A helical minibinder against a DUF1364 protein

The surface covered by this binder was one face of a long helix near the target's C-terminus, together with the loops beside it. The target was a DUF1364 domain-containing protein from Burkholderiaceae, and the binder was a three-helix design of 65 residues. All structures were computed, and every change in binding reflects how a structure prediction model rated the interface, with nothing measured.

Target sequence: MTARISGLGIPKALTYRNKRIRESARDEECLVRLPGICMHGTAATIWSHYRGSAGGKGGALKSDDLCGAYACTACDAAYDGQQPPPAGMTYADVVAAWHEGHIRSIVRLHAKGVI

Starting binder: SEEMASELSSLKKSEIRRAIRIYRRLIKQMEDNSDDDDDDDGDDIEAIIRFLRQTIKKLEKYLNA

Predicted structure:
Amino acid sequence: MTARISGLGIPKALTYRNKRIRESARDEECLVRLPGICMHGTAATIWSHYRGSAGGKGGALKSDDLCGAYACTACDAAYDGQQPPPAGMTYADVVAAWHEGHIRSIVRLHAKGVI
Amino acid sequence: SEEMASELSSLKKSEIRRAIRIYRRLIKQMEDNSDDDDDDDGDDIEAIIRFLRQTIKKLEKYLNA
């Protein structure tokens, strides 16, 4: 299983990694953990994609497989701009929490052997 | 970007160092795999590498603060 990641051509390895990462969210806790809105537990965790247009809203589409975080659907919605930030936080605070989640998620993915 | 470095203060430095090692390994894997071909996927891989390198820079800045 692990040999698939290391030995493949670039397009297939990238595609395979993306699918494995997305599927790996099924039983993971949210690692973004926005106060007051995080659903906690494992039931709603998805692979939340980076929305990395600094200052731009239209450039956040389709960040690739490694540029993401384990987030519950509520934390993802706040990062995605579909839900207001938690009380007392700005959107910049939400983005910072998401980036902490990304770092935790990369470590978790590596620990599980997904990457 | 300075806001991201400031707001990473809740992470333990040991976690940050571990993440940097993982990012560097991933970057090297991607660079080694893309060596021979400049095909349609090259731009996507370069964007991922750029994201990972930018993240490393911010984490190192935080560790040195």
């Amino acid at each position: 299983m692990t040999a698939r990641i290391s030995g493949l051509g670039i397009p297939k390895a990238l595609t395979y990694r993306n699918k494995r990462i997305r599927e790996s969210a099924r039983d993971e806790e949210c690692l973004v953990r926005l106060p007051g809105i995080c659903m906690h537990g494992t039931a709603a965790t998805i692979w939340s994609h980076y929305r990395g247009s600094a200052g731009g809203k239209g450039g956040a589409l389709k960040s690739d497989d490694l540029c993401g975080a384990y987030a519950c659907t509520a934390c993802d919605a706040a990062y995605d701009g579909q839900q207001p930030p938690p009380a007392g936080m700005t959107y910049a605070d939400v983005v910072a929490a998401w980036h902490e989640g990304h770092i935790r998620s990369i470590v978790r993915l590596h620990a599980k052997g997904v990457i | 970007s300075e806001e991201m470095a400031s707001e990473l203060s809740s992470l333990k430095k040991s976690e940050i160092r571990r993440a940097i090692r993982i990012y560097r390994r991933l970057i090297k894997q991607m660079e080694d795999n893309s060596d021979d071909d400049d095909d349609d996927d090259g731009d996507d891989i370069e964007a991922i590498i750029r994201f990972l390198r930018q993240t490393i820079k911010k984490l190192e800045k935080y560790l040195n603060a």

At the outset, the binder's first helix lay by target A96 and E100. Its second helix set I22, Y23 and L26 against a largely nonpolar stretch including target L66, I106 and V107, and its third placed F51 among target Y50, C67 and H102.

The first mutant, R18Y, L26I and L59Y, had weaker predicted binding than the start. Binder L26 had rested on target L66 and I115, with R18 against target V107 and L59 grazing target I103. The mutant could not be placed reliably, so its contacts offered no explanation.

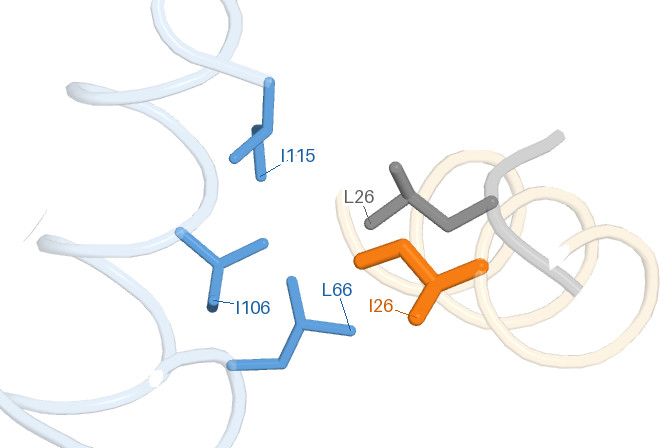
L26I beside target L66, I106 and I115, with the old side chain gray, the new one orange and target residues blue. The close-ups each come from a single predicted structure, whose polar contacts are dashed; the description keeps to bonds found in a majority of the models.

With R18E and I45V, the modelled interaction was about unchanged. Binder residue 18 met target V107 with either charge, suggesting that the contact used its aliphatic stem. The binder moved, bringing V45 and I48 against target Y16 while L26 left target I115. Neither substitution was kept.

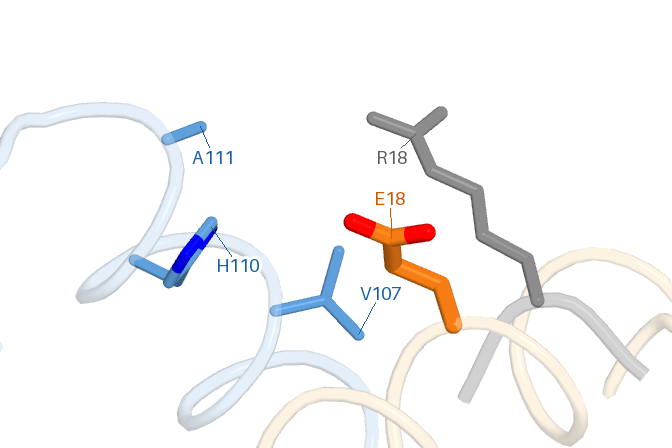
R18E with target V107, H110 and A111.

I22M with L26F weakened predicted binding. The original residues had covered target L66, I106, V107, H110 and I115. Longer or bulkier side chains may have fitted poorly, though no dependable pose emerged to show it.

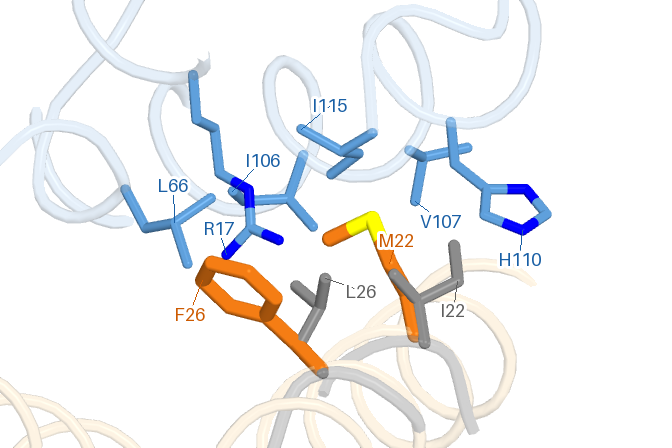
I22M and L26F, overlaid on the earlier pose, with target L66, I106, V107 and H110.

E7K, L8V and E15R also gave a weaker modelled interaction. Binder E7 and L8 had leaned on target A96 and E100, and E15 had only brushed target V107. The mutant's placement was uncertain, and the charge reversals could not be separated from the shorter side chain.

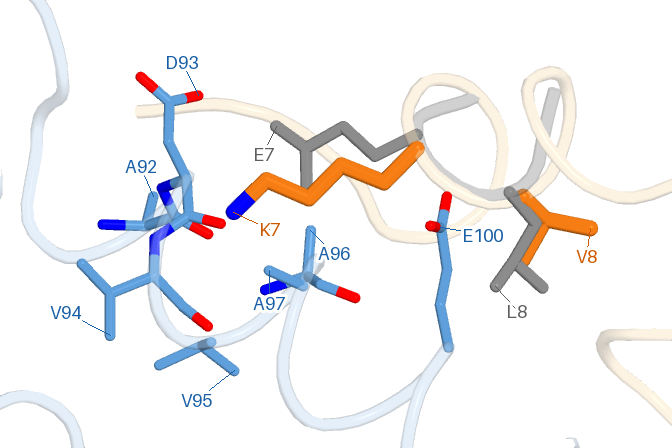
E7K and L8V, overlaid on the earlier pose, with target A96, A97 and E100.

For A19L, D39S and I48V, predicted binding fell. Binder I48 had sat against target D64 and L66, A19 was close to target I103 and V107, and D39 had no lasting contact. Trimming one side chain or crowding with another could have hurt, but the binding mode was unresolved.

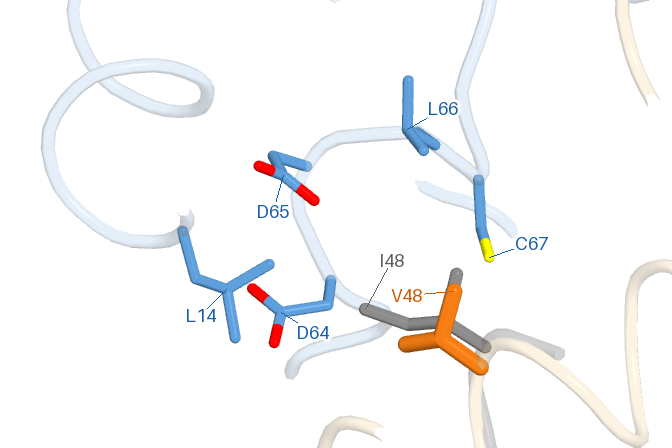
I48V, overlaid on the earlier pose, with target D64, L66 and C67.

M4S, I22V and F51V weakened the modelled interaction and left no trustworthy pose. Binder M4 had been out of contact, whereas I22 and F51 each filled a patch of the target. Valine at both positions probably left too little nonpolar surface to bury.

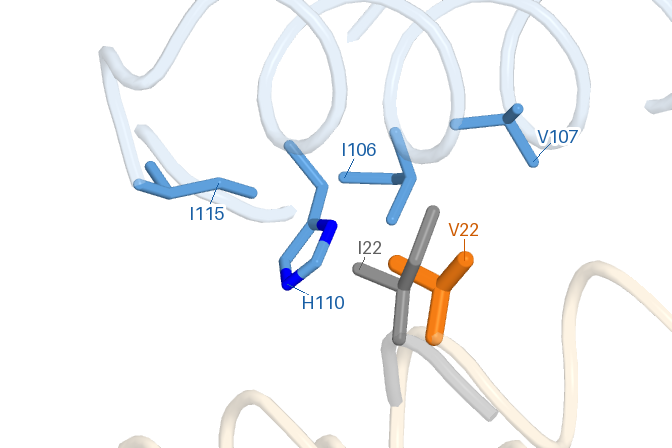
I22V with target I106, V107 and H110.

S10H with M30V made predicted binding much stronger, and this mutant became the current lead. Locally, both substitutions gave something up: binder residue 10 lost its hydrogen bond to target E100, and residue 30 drew back from target L66. The binder settled differently, however. Its F51 reached target H99, and its T55 hydrogen-bonded to that histidine and met target I103, while its L11 and R18 disengaged. The gain plausibly came from this better seating of the third helix.

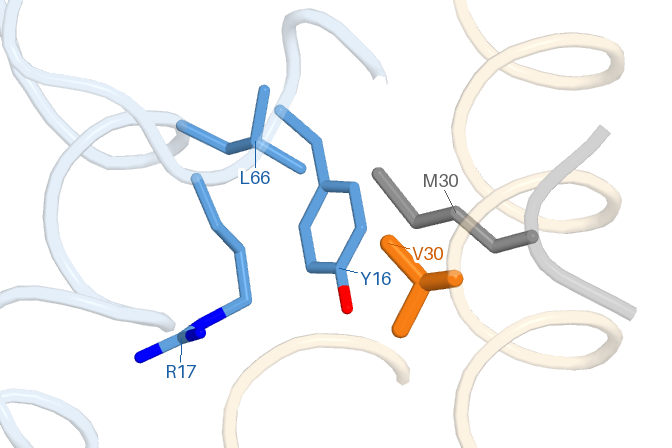
M30V with target Y16, R17 and L66.

H10N, N33Q and L59Y left the modelled interaction much weaker than the current lead's. Binder residue 33 moved off target Y16, and N10 only skimmed target E100 and R104. The new tyrosine hydrogen-bonded to target H99, but binder F51 and T55 lost their hold on it, so the tyrosine may have displaced a better arrangement.

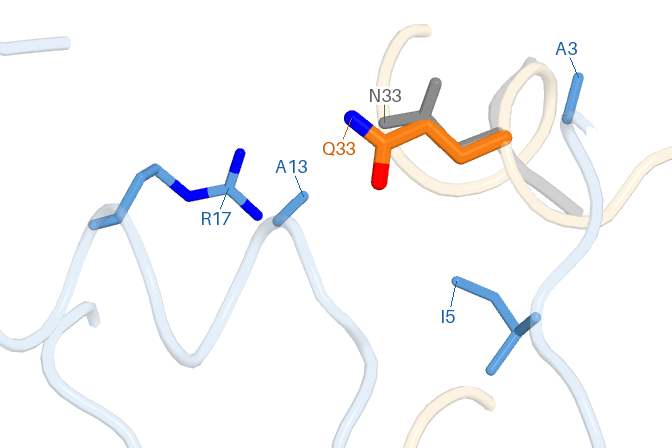
N33Q with target A3, I5, A13 and R17, the earlier binder overlaid on the new pose.

Predicted binding dropped sharply with E7I, I22V and K58D. In the current lead, binder E7 formed a salt bridge with target R104, I22 lay on target V107 and H110, and K58 was near target H99. Isoleucine could not keep the salt bridge, but without a credible pose the cause stayed open.

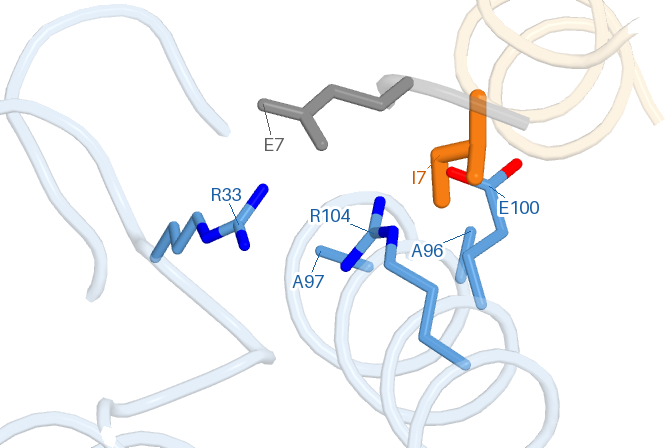
E7I, overlaid on the earlier pose, with target A96, E100 and R104.

A5V, I22N and K58H produced a much weaker modelled interaction, again with uncertain placement. Binder A5 and K58 had made little or no contact. The likeliest culprit was therefore the polar asparagine, put where isoleucine had covered target V107 and H110.

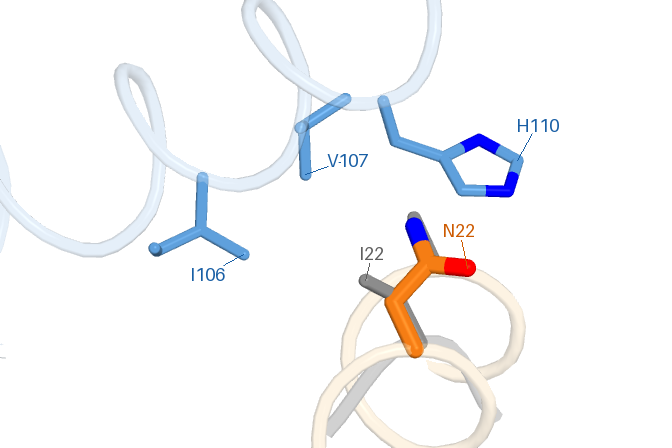
I22N, overlaid on the earlier pose, with target I106, V107 and H110.

E7A, N33Q and D37E strengthened predicted binding, and all were carried forward. Alanine surrendered the salt bridge to target R104, so that pairing was evidently dispensable. Binder Q33 left target Y16 to lie against target L14 and hydrogen-bond with target T15, backbone included, while E37 just reached target L14. In the adjusted pose, binder D41 paired with target R17, and binder I45 and I48 closed on target Y16. Glutamine's extra reach seemed to suit this loop, although the same substitution had made none of these bonds alongside H10N and L59Y.

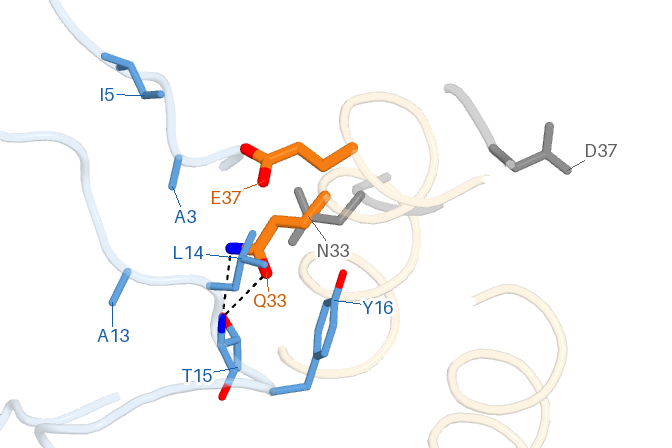
N33Q and D37E with target L14, T15 and Y16.

The modelled interaction grew stronger with E3A, L11I and D44E, giving a new current lead. Binder I11 nestled against target E100, I103 and R104, where the leucine had been disengaged. The longer E44 turned a glancing contact with target R17 into a salt bridge, despite lying near the like-charged target D64. Binder A3 approached target A92, D93 and A96, and removing its charge may have let the first helix come closer, since M4 and A7 now met target A96. Binder T55 lost its hydrogen bond to target H99.

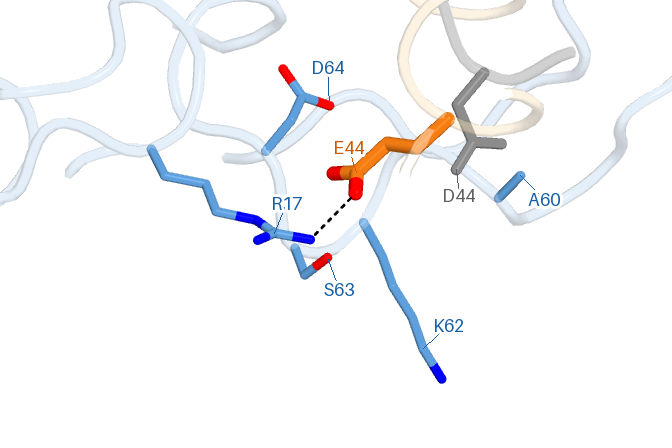
D44E with target R17, S63 and D64.

L8I with R25Q made predicted binding far weaker. The local changes were small: binder residue 8 lost a faint contact with target I103, and residue 25 still grazed target H110. Elsewhere, binder A7 left target A96 and binder H10 lost a hydrogen bond it had acquired to target E100. A loosened first helix was a possible explanation.

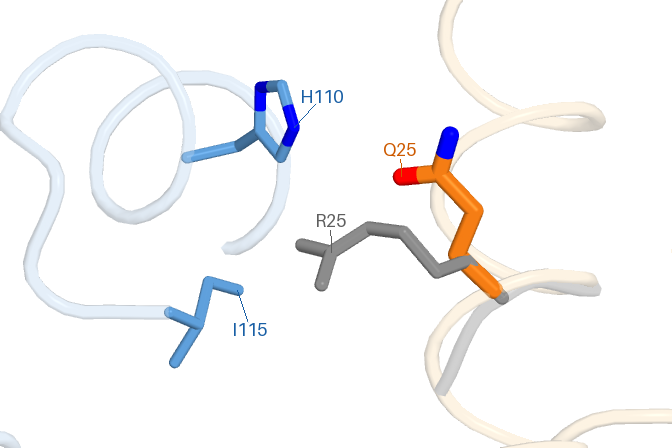
R25Q with target H110 and I115.

With A3Y, I11Y and Y23R, the modelled interaction weakened greatly and no reliable pose was found. Binder Y23 had hydrogen-bonded to target H102 and covered target I103 and I106, a dual role that arginine would probably fill poorly. The new tyrosines may also have crowded the target helix, near A96 and I103.

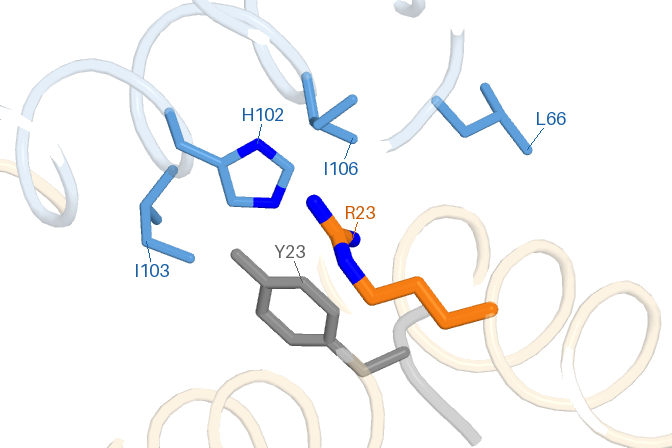
Y23R with target L66, H102, I103 and I106.

A3L, R25T and Q29D gave much weaker predicted binding. Binder Q29 had hydrogen-bonded to target T15, but the shorter aspartate made no contact, and T25 fell away from target H110. Leucine added little near target A92 and A96. Binder M4, H10 and L26 also lost contacts along the target helix, suggesting a wider loosening.

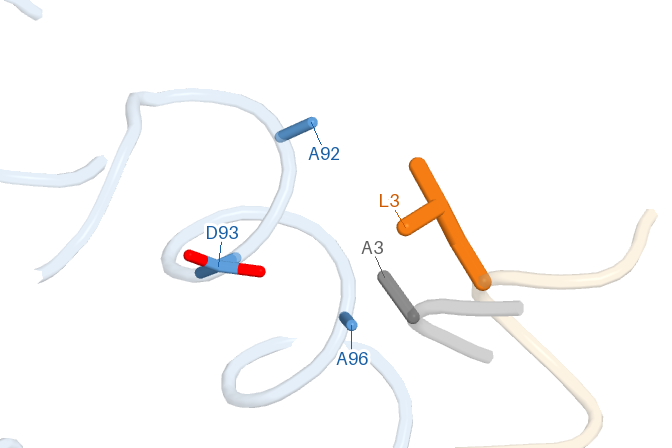
A3L with target A92, D93 and A96.

The modelled interaction was far weaker for M4H, I22T and L26K. Binder M4 had rested on target A96 and H99, while I22 and L26 shared the patch around target I106. The mutant could not be positioned with confidence, but burying a hydroxyl and a charge there would be expected to be costly.

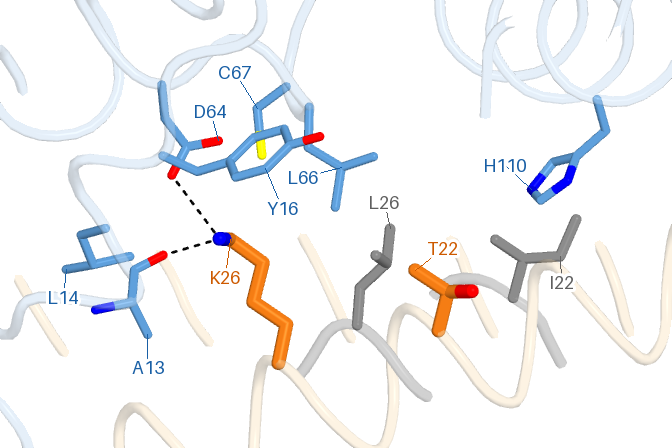
L26K and I22T with target Y16, L66 and H110.

I45V with Q54N left predicted binding essentially level, and neither was retained. Valine still met target Y16, so isoleucine's extra carbon seemed unnecessary, consistent with the earlier I45V mutant. Binder residue 54 lost only a light touch on target A54 and G55, and binder E37 settled against target L14.

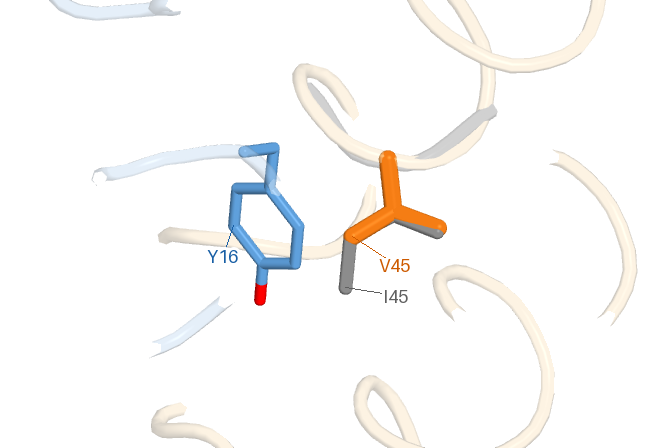
I45V with target Y16.

I11K, Q33S and A47W greatly weakened the modelled interaction. Tryptophan spread over target Y50, G55, G56, D64 and C67, where alanine had met only target L61. But binder K11 and S33 lost their predecessors' contacts with the target helix and with target L14 and T15, and binder M4 and A7 left target A96. The broad new contact, even with binder T55 bonded to target H99 again, apparently could not make up for losses at both ends.

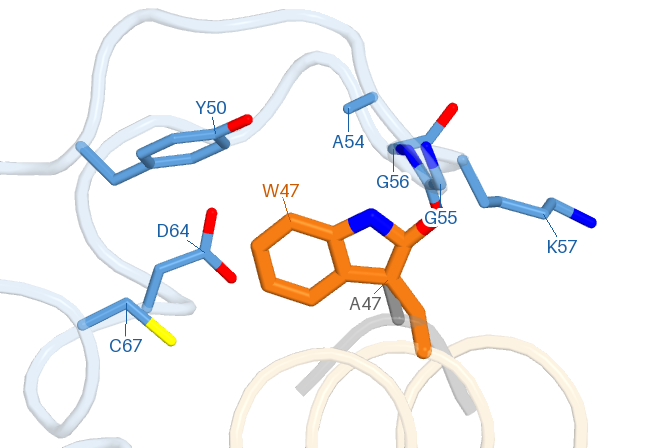
A47W with target Y50, G55, G56, D64 and C67.

The best design overall carried E3A, E7A, S10H, L11I, M30V, N33Q, D37E and D44E. Its interface was confidently modelled, and its predicted binding was much stronger than at the start.

Final binder: SEAMASALSHIKKSEIRRAIRIYRRLIKQVEDQSDDEDDDDGDEIEAIIRFLRQTIKKLEKYLNA

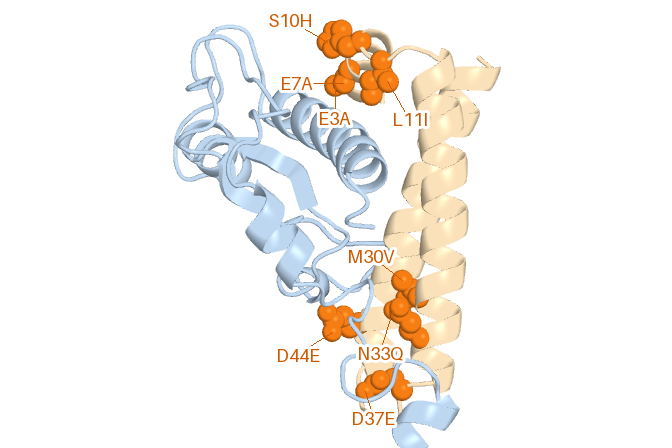
The final complex, with the target pale blue, the binder pale orange and side chains differing from the start as orange spheres.

Because substitutions always came in groups, the lessons for single positions remain inferences. The predictions favored a nonpolar center, with binder I22 and L26 over target L66, I106, V107 and H110, and binder I48 against target Y16 and L61. They favored keeping the binder's aromatics, Y23 bonded to target H102 and F51 among target Y50, W98, H99 and H102. Along the target helix, the preferred binder had small residues at 3 and 7, methionine at 4, histidine at 10 and isoleucine at 11. The target's L14 to R17 loop suited polar side chains with reach: binder Q29 and Q33 for target T15, and binder D41 and E44 for target R17. Binder position 45 accepted isoleucine or valine against target Y16. The predictions argued against altering binder I22 or L26, putting bulk at 3, or shortening 29 and 33, and against pursuing a new contact at the expense of those holding the two ends of the site.